Engineer: The target is a DUF4375 domain-containing protein from Paenibacillaceae.

Target sequence: MSQTIKEIYSLNQNNQNAEPEYALDKWYARLINKTADEIDLEDVSRMLTQNVFIDLGIKKAMEILSEDPIAGVFYDGQLLELLSAVDLDEFKDLSQLKLLLQEINNNLSNFDWSSEEDQIEYNELLTNCLNRINL

Starting minibinder sequence: SIYGQRIEAVYERPSGEPVRVAFLIDPDMVDVNVRDRGGSRTVTFDVRDEADAERLIAEVRPIVAAYAATPAPIDELIAQLRAYAAER

Modelled complex:
């Protein structure tokens, strides 16, 4: 039996969120009742933009990128873009991130790009991320 | 219907640097993603319906255009967008 996010983070707020009003609060209420395996690309993308359970969000983002480097809810490459905006201080071990980005970089020519412009933009994003990590 | 769509605009700073904005539209939220040479940032807005999303987009475009007309850093735009969100 997999633990829910509520259980993983020891959240003790059941009575306080009975009927949230706003979309982000409704999303949060649904999120904390999911297991880590139930978290999808849209959830991970939202976790990164909202800085919510960021350790888990980073972990799941890296898992998704390892299988689909151009993952995105609205466009190819969106997940990497979102991950690149996360403060480097939020990463427990940058070596794992560096290895992932290097592997992606080594396979760039093998991806099924919808346009040359998308490939160029992704390559610039990836290069900037690698440069930031090495500084 | 604009739901599930990405709407983009590109503005040009006096320096020639592009400032890109994307509106990422869900039924009850719009993400405003802004990208320039300084980086990428996203601000999320709750929206009530499609008409509300269209109003948000129309009101945010001139904010980004005005930002692009100056050399201000992206965090200043983010502060302006958050101030706009508080006034809605």
């Amino acid at each position: 039996m997999s633990q829910t996010i509520k259980e993983i983070y020891s959240l003790n707020q059941n009575n306080q969120n009975a009927e949230p009003e706003y979309a982000l609060d409704k999303w949060y209420a649904r999120l904390i009742n999911k297991t880590a395996d139930e978290i999808d690309l849209e959830d991970v993308s939202r976790m990164l933009t909202q800085n919510v359970f960021i350790d888990l969000g980073i972990k799941k983002a890296m898992e998704i990128l390892s299988e689909d480097p151009i993952a995105g809810v609205f466009y190819d490459g969106q997940l990497l873009e979102l991950l690149s905006a996360v403060d480097l201080d939020e990463f427990k071990d940058l070596s794992q991130l560096k290895l992932l980005l290097q592997e992606i970089n080594n396979n760039l020519s093998n991806f099924d790009w919808s346009s040359e412009e998308d490939q160029i933009e992704y390559n610039e994003l990836l290069t900037n991320c690698l440069n930031r990590i090495n500084l | 219907s604009i739901y599930g769509q990405r709407i983009e605009a590109v503005y040009e700073r006096p320096s020639g640097e592009p400032v890109r904005v994307a509106f990422l539209i869900d039924p009850d939220m719009v993400d405003v993603n802004v990208r320039d040479r300084g980086g990428s940032r996203t601000v999320t807005f709750d929206v009530r319906d499609e008409a509300d999303a269209e109003r948000l987009i129309a009101e945010v475009r001139p904010i980004v255009a005005a930002y692009a007309a100056t050399p201000a850093p992206i965090d200043e735009l983010i502060a302006q967008l958050r101030a706009y969100a508080a006034e809605r």

Analyst: The structures and binding effects here are all model predictions, so experiments might show something different.

Engineer: Does the binder's R35Y variant retain less affinity than the starting design?

Analyst: Yes, it is predicted to retain far less. R35, on the binder's third strand, forms salt bridges with target E81 and E121. Tyrosine has no positive charge to offer them, which may be why the variant has no reliable placement on the target. The starting design stays.

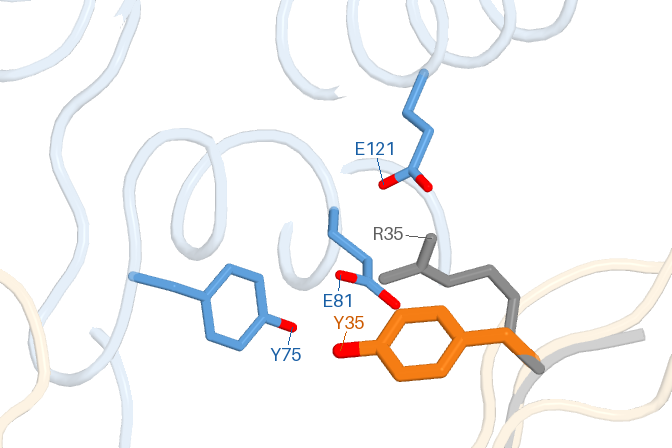
Binder R35Y laid onto the earlier pose, with the old side chain gray, the new one orange, and target Y75, E81 and E121 blue. Only one of the repeated predictions is pictured each time, with dashes for its possible hydrogen bonds; some don't hold up in repeat predictions, and the text doesn't count them.

Engineer: With R35I instead, does the binder become less sticky toward the target?

Analyst: Yes, far less sticky in the prediction, and again the bound arrangement is uncertain. Isoleucine generally suits a strand, but its short hydrocarbon side chain cannot replace arginine's salt bridges to the target's glutamates.

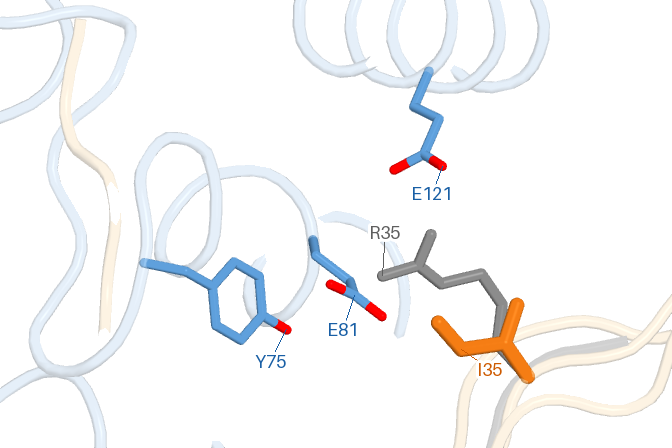
Binder R35I laid onto the earlier pose, with target Y75, E81 and E121.

Engineer: True or false: R6V would boost the binder's affinity.

Analyst: True, predicted affinity goes up. On the binder's first strand, R6 rests against target Y75, whereas valine only grazes target V73 and F74. A small, strand-favoring hydrophobic residue may fit beside this greasy loop more easily than a long, charged one. R6V is carried forward in the running best.

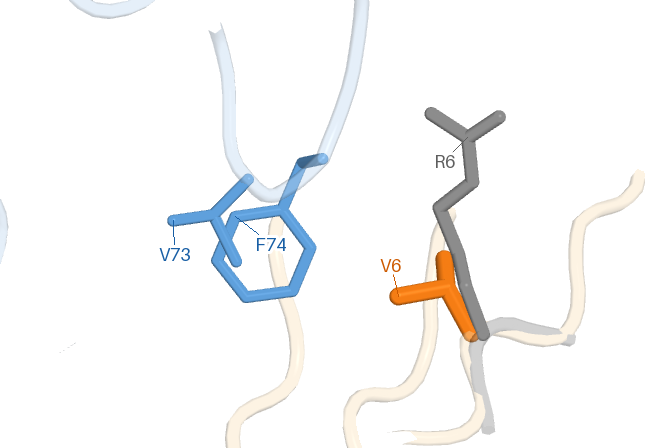
Binder R6V with target V73 and F74, the old binder laid onto the new pose.

Engineer: Determine whether binding rises after Q5K.

Analyst: No, predicted binding falls sharply. Neither glutamine nor lysine at this first-strand binder position keeps a lasting contact with the target, so the contacts do not explain the loss.

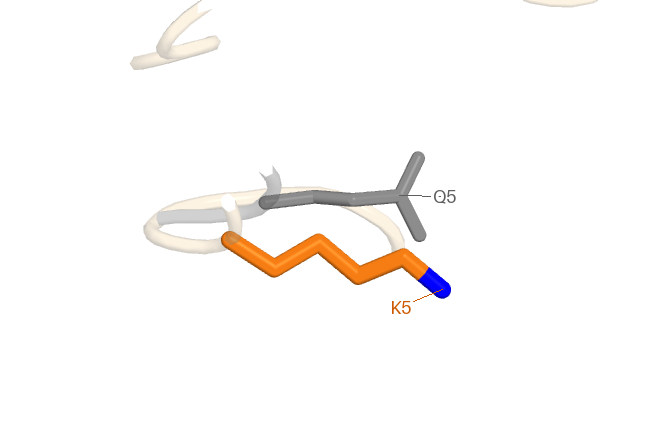
Binder Q5K, with no target residue close enough to be drawn.

Engineer: Does the D46P variant retain less affinity than the running best?

Analyst: Yes, its computed affinity is much lower. D46, on the binder's fourth strand, lies against target A23 and hydrogen bonds to its backbone. Proline makes no persistent contact, the binder shifts, and binder S40 stops packing against target Y75. Proline's side chain cannot supply that hydrogen bond, and its ring may also distort the strand.

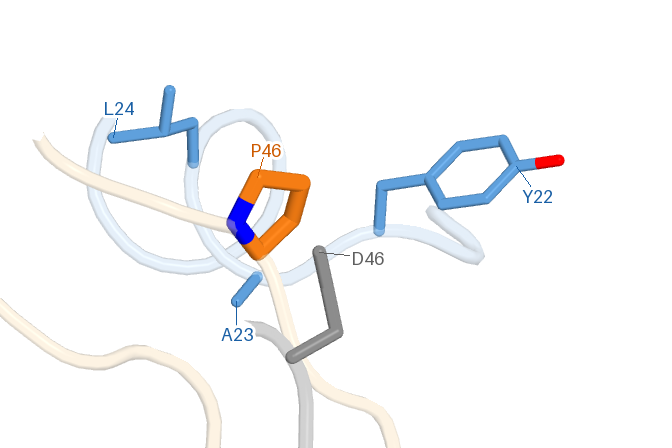
Binder D46P with target Y22, A23 and L24.

Engineer: With R35F, does the binder become less sticky?

Analyst: Yes, it is expected to be far less sticky. In the running best, binder R35 leans on target Y75 and forms a salt bridge with target E121. Phenylalanine could in principle stack with a tyrosine, yet no dependable complex emerges, suggesting that a ring cannot stand in for the charge.

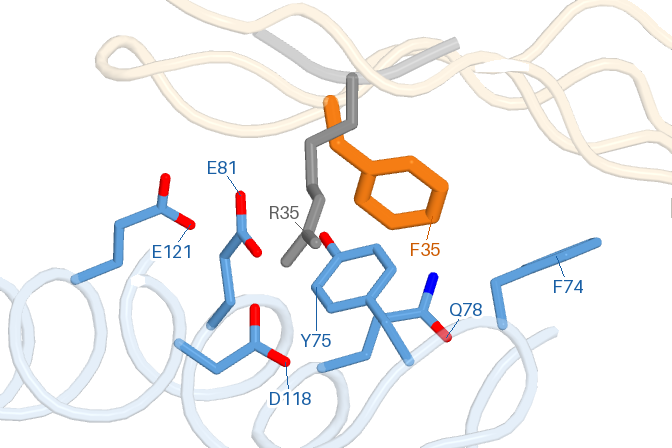
Binder R35F laid onto the earlier pose, with target F74, Y75, Q78, E81, D118 and E121.

Engineer: True or false: D26S would boost affinity for the target.

Analyst: False; modelled affinity stays about level. D26, on the binder's second strand, forms a salt bridge with target R46 but also sits near the negative charge of target E42. Serine merely brushes E42. Losing an attraction and a repulsion together may roughly cancel out. The running best keeps D26.

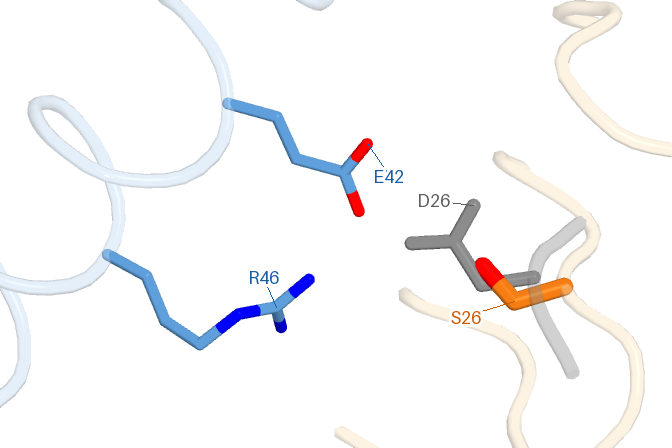
Binder D26S with target E42 and R46.

Engineer: Determine whether binding rises after N33L.

Analyst: No, it is predicted to fall steeply. N33, on the binder's third strand, sits against target F74. Leucine reaches both F74 and Y75, but binder S40 loses its hydrogen bond and packing with Y75. The added hydrophobic contact may come at the cost of a neighbor's more useful interaction.

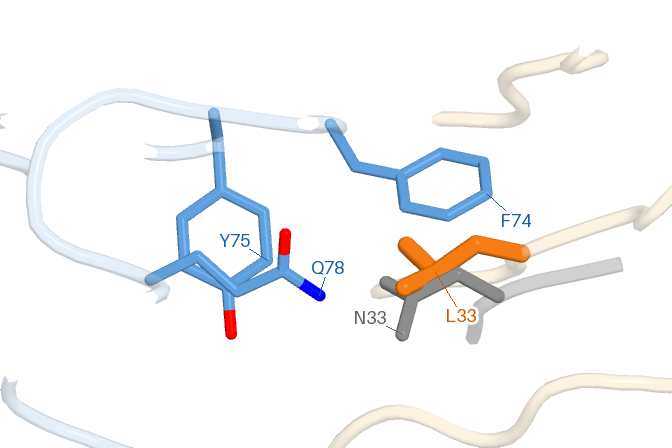
Binder N33L with target F74, Y75 and Q78.

Engineer: Does the E8V variant retain less affinity than the running best?

Analyst: No, it is predicted to retain about the same. E8, on the binder's first strand, only skims target F74, and valine has no consistent contact. Binder R20 gains a hydrogen bond to the F74 backbone, without a clear net benefit. The glutamate seems to contribute little, and the mutation is not kept.

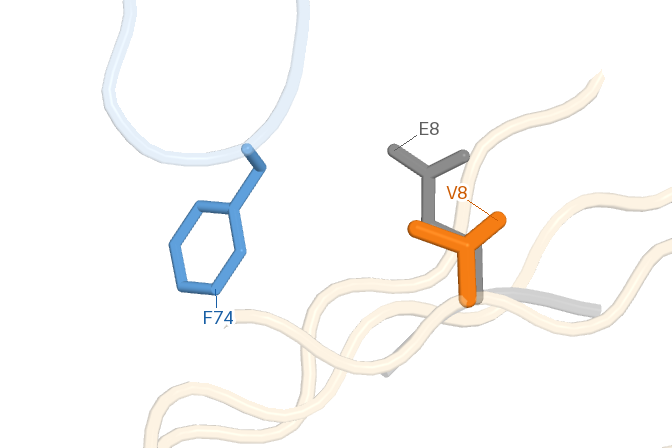
Binder E8V with target F74.

Engineer: With R35E, does the binder become less sticky?

Analyst: Yes, far less sticky by prediction, with no trustworthy bound arrangement. Where arginine meets target Y75 and pairs with target E121, glutamate would bring a negative charge toward an acidic patch. Repulsion is plausible, though the neutral replacements also fare badly, so losing arginine may be enough.

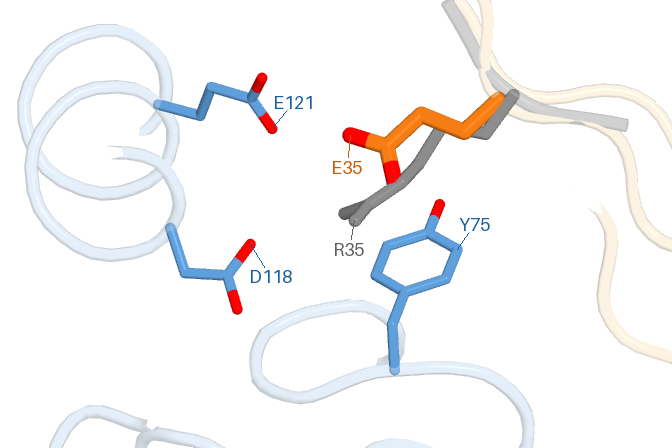
Binder R35E laid onto the earlier pose, with target Y75, D118 and E121.

Engineer: True or false: T44W would boost the binder's affinity.

Analyst: False; predicted affinity goes down. T44, on the binder's fourth strand, nestles against target L24. Tryptophan keeps that contact and adds target T49, while binder M29 also gains contact with target L24. These gains do not explain the decline; perhaps the bulky ring fits less comfortably than compact, strand-favoring threonine.

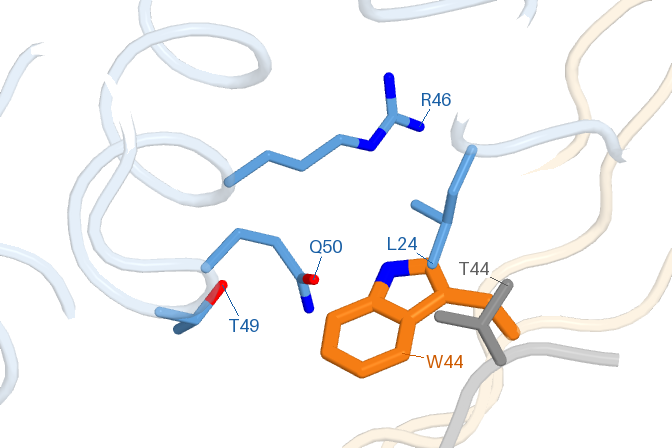
Binder T44W with target L24, R46, T49 and Q50.

Engineer: Determine whether binding rises after N33S.

Analyst: No, computed binding drops a long way. Serine touches target F74 just as asparagine does, so the contacts give no clear cause. Since leucine also loses heavily here, this binder position may need asparagine's particular combination of reach and polarity.

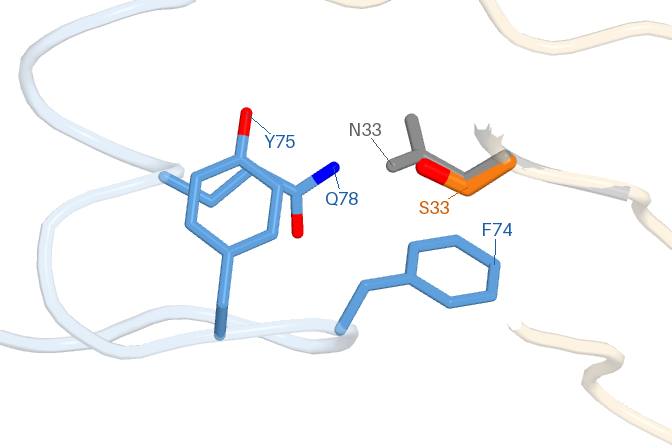
Binder N33S with target F74, Y75 and Q78.

Engineer: Does the D46L variant retain less affinity than the running best?

Analyst: Yes, it is expected to retain much less. Leucine still lies against target A23 but lacks aspartate's hydrogen bond to its backbone. Binder T44 gains contact with A23, while binder M29 loses its packing with target R46. As with proline, the missing hydrogen bond is a likely cause.

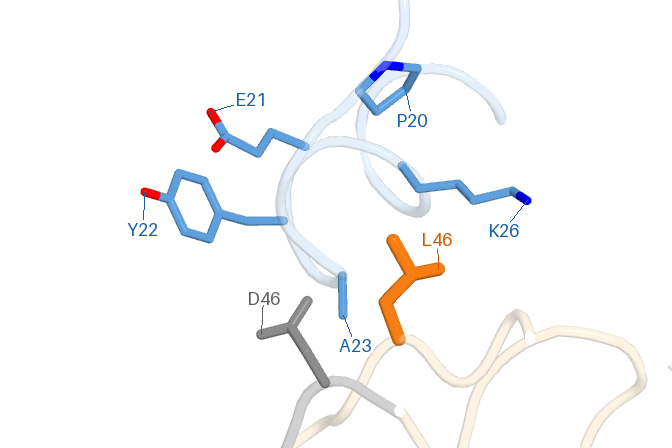
Binder D46L with target P20, E21, Y22, A23 and K26.

Engineer: With M29V, does the binder become less sticky?

Analyst: Yes, it is modelled as far less sticky. M29, on the binder's third strand, fits against target A23 and R46. Valine makes only glancing contact with target W27, R30 and R46. Both residues are hydrophobic, so methionine's length and flexibility probably matter.

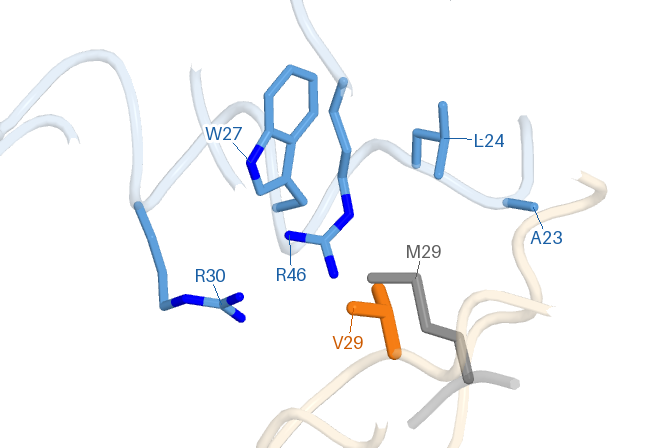
Binder M29V with target A23, L24, W27, R30 and R46.

Engineer: True or false: D46K would boost affinity for the target.

Analyst: False; predicted affinity plunges, and the variant cannot be placed with any certainty. Aspartate's contact and hydrogen bond with target A23 are therefore in doubt. A carboxylate can accept a hydrogen bond from a backbone NH, which the side chains of lysine, leucine and proline cannot, and that may explain their shared losses.

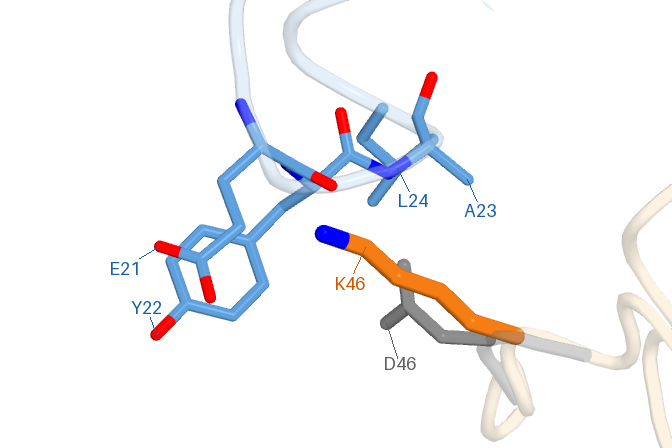
Binder D46K laid onto the earlier pose, with target E21, Y22, A23 and L24.

Engineer: Determine whether binding rises after E8R.

Analyst: Yes, predicted binding rises. Where glutamate hardly reaches target F74, arginine hydrogen bonds to the backbone of target V73 and F74, and binder T42 also settles against F74. Arginine's long side chain can donate hydrogen bonds to backbone carbonyls, which probably explains why it helps where valine makes little difference. E8R joins R6V in the running best.

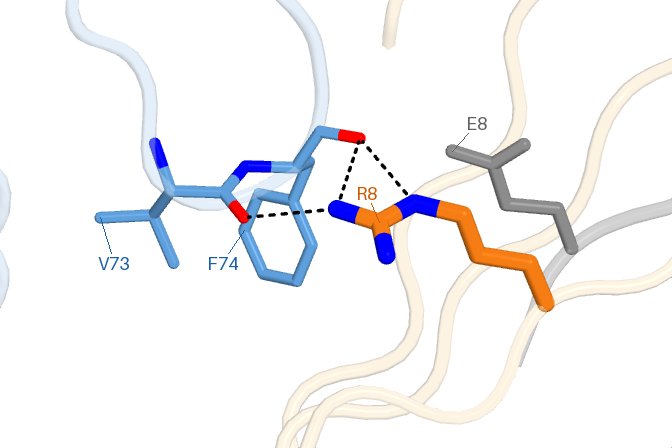
Binder E8R with target V73 and F74.

Engineer: Does the M29G variant retain less affinity than that running best?

Analyst: Yes, far less is predicted. Binder M29 now contacts target A23, L24, W27 and R46, while glycine scarcely reaches A23. Binder R8 also loses its hydrogen bond to target V73, and binder D28 its salt bridge with target K26. As with valine, lost reach is a likely cause, and glycine may loosen the backbone too. M29 stays.

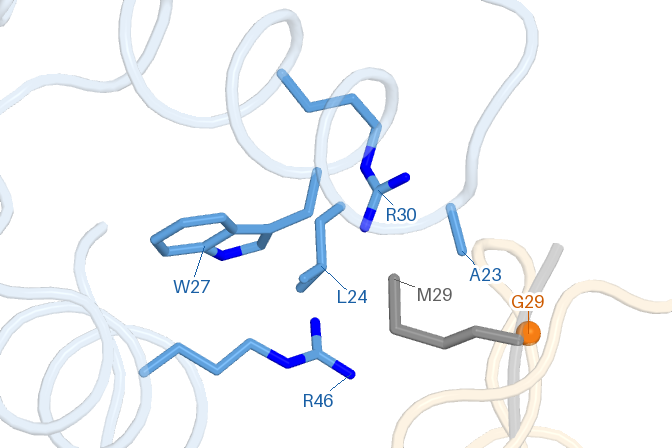
Binder M29G with target A23, L24, W27, R30 and R46.

Engineer: Which design is best overall?

Analyst: The one carrying R6V and E8R. It is predicted to bind far better than the starting design, and its interface is modelled with confidence.

Final sequence: SIYGQVIRAVYERPSGEPVRVAFLIDPDMVDVNVRDRGGSRTVTFDVRDEADAERLIAEVRPIVAAYAATPAPIDELIAQLRAYAAER

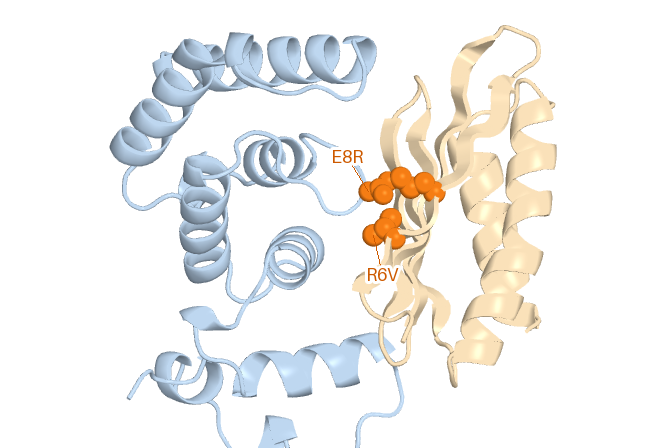
The whole final complex, with the target pale blue, the binder pale orange, and the side chains changed by R6V and E8R as orange spheres.

Engineer: What does this target want from a binder?

Analyst: The predictions favor arginine at binder position 35, lying against target Y75 and pairing with target D118 and E121 in the final complex. Around target A23, they favor a long, flexible methionine at binder position 29 and an aspartate at binder position 46 that can hydrogen bond to the backbone.

Along the target loop from V73 to Y75, the favored binder residues are a small valine at 6, an arginine at 8 that reaches the backbone, and asparagine at 33, with binder S40 left free to hydrogen bond to Y75. Compact threonine is preferred to tryptophan at binder position 44, while position 26, facing mixed charges, tolerates either aspartate or serine.

The predictions argue against removing or reversing the charge of binder R35 or D46, shortening M29, or putting lysine at position 5. They also warn against adding hydrophobic bulk just to touch more of the target: N33L and T44W both extend a side chain's contacts, and both are predicted to bind worse.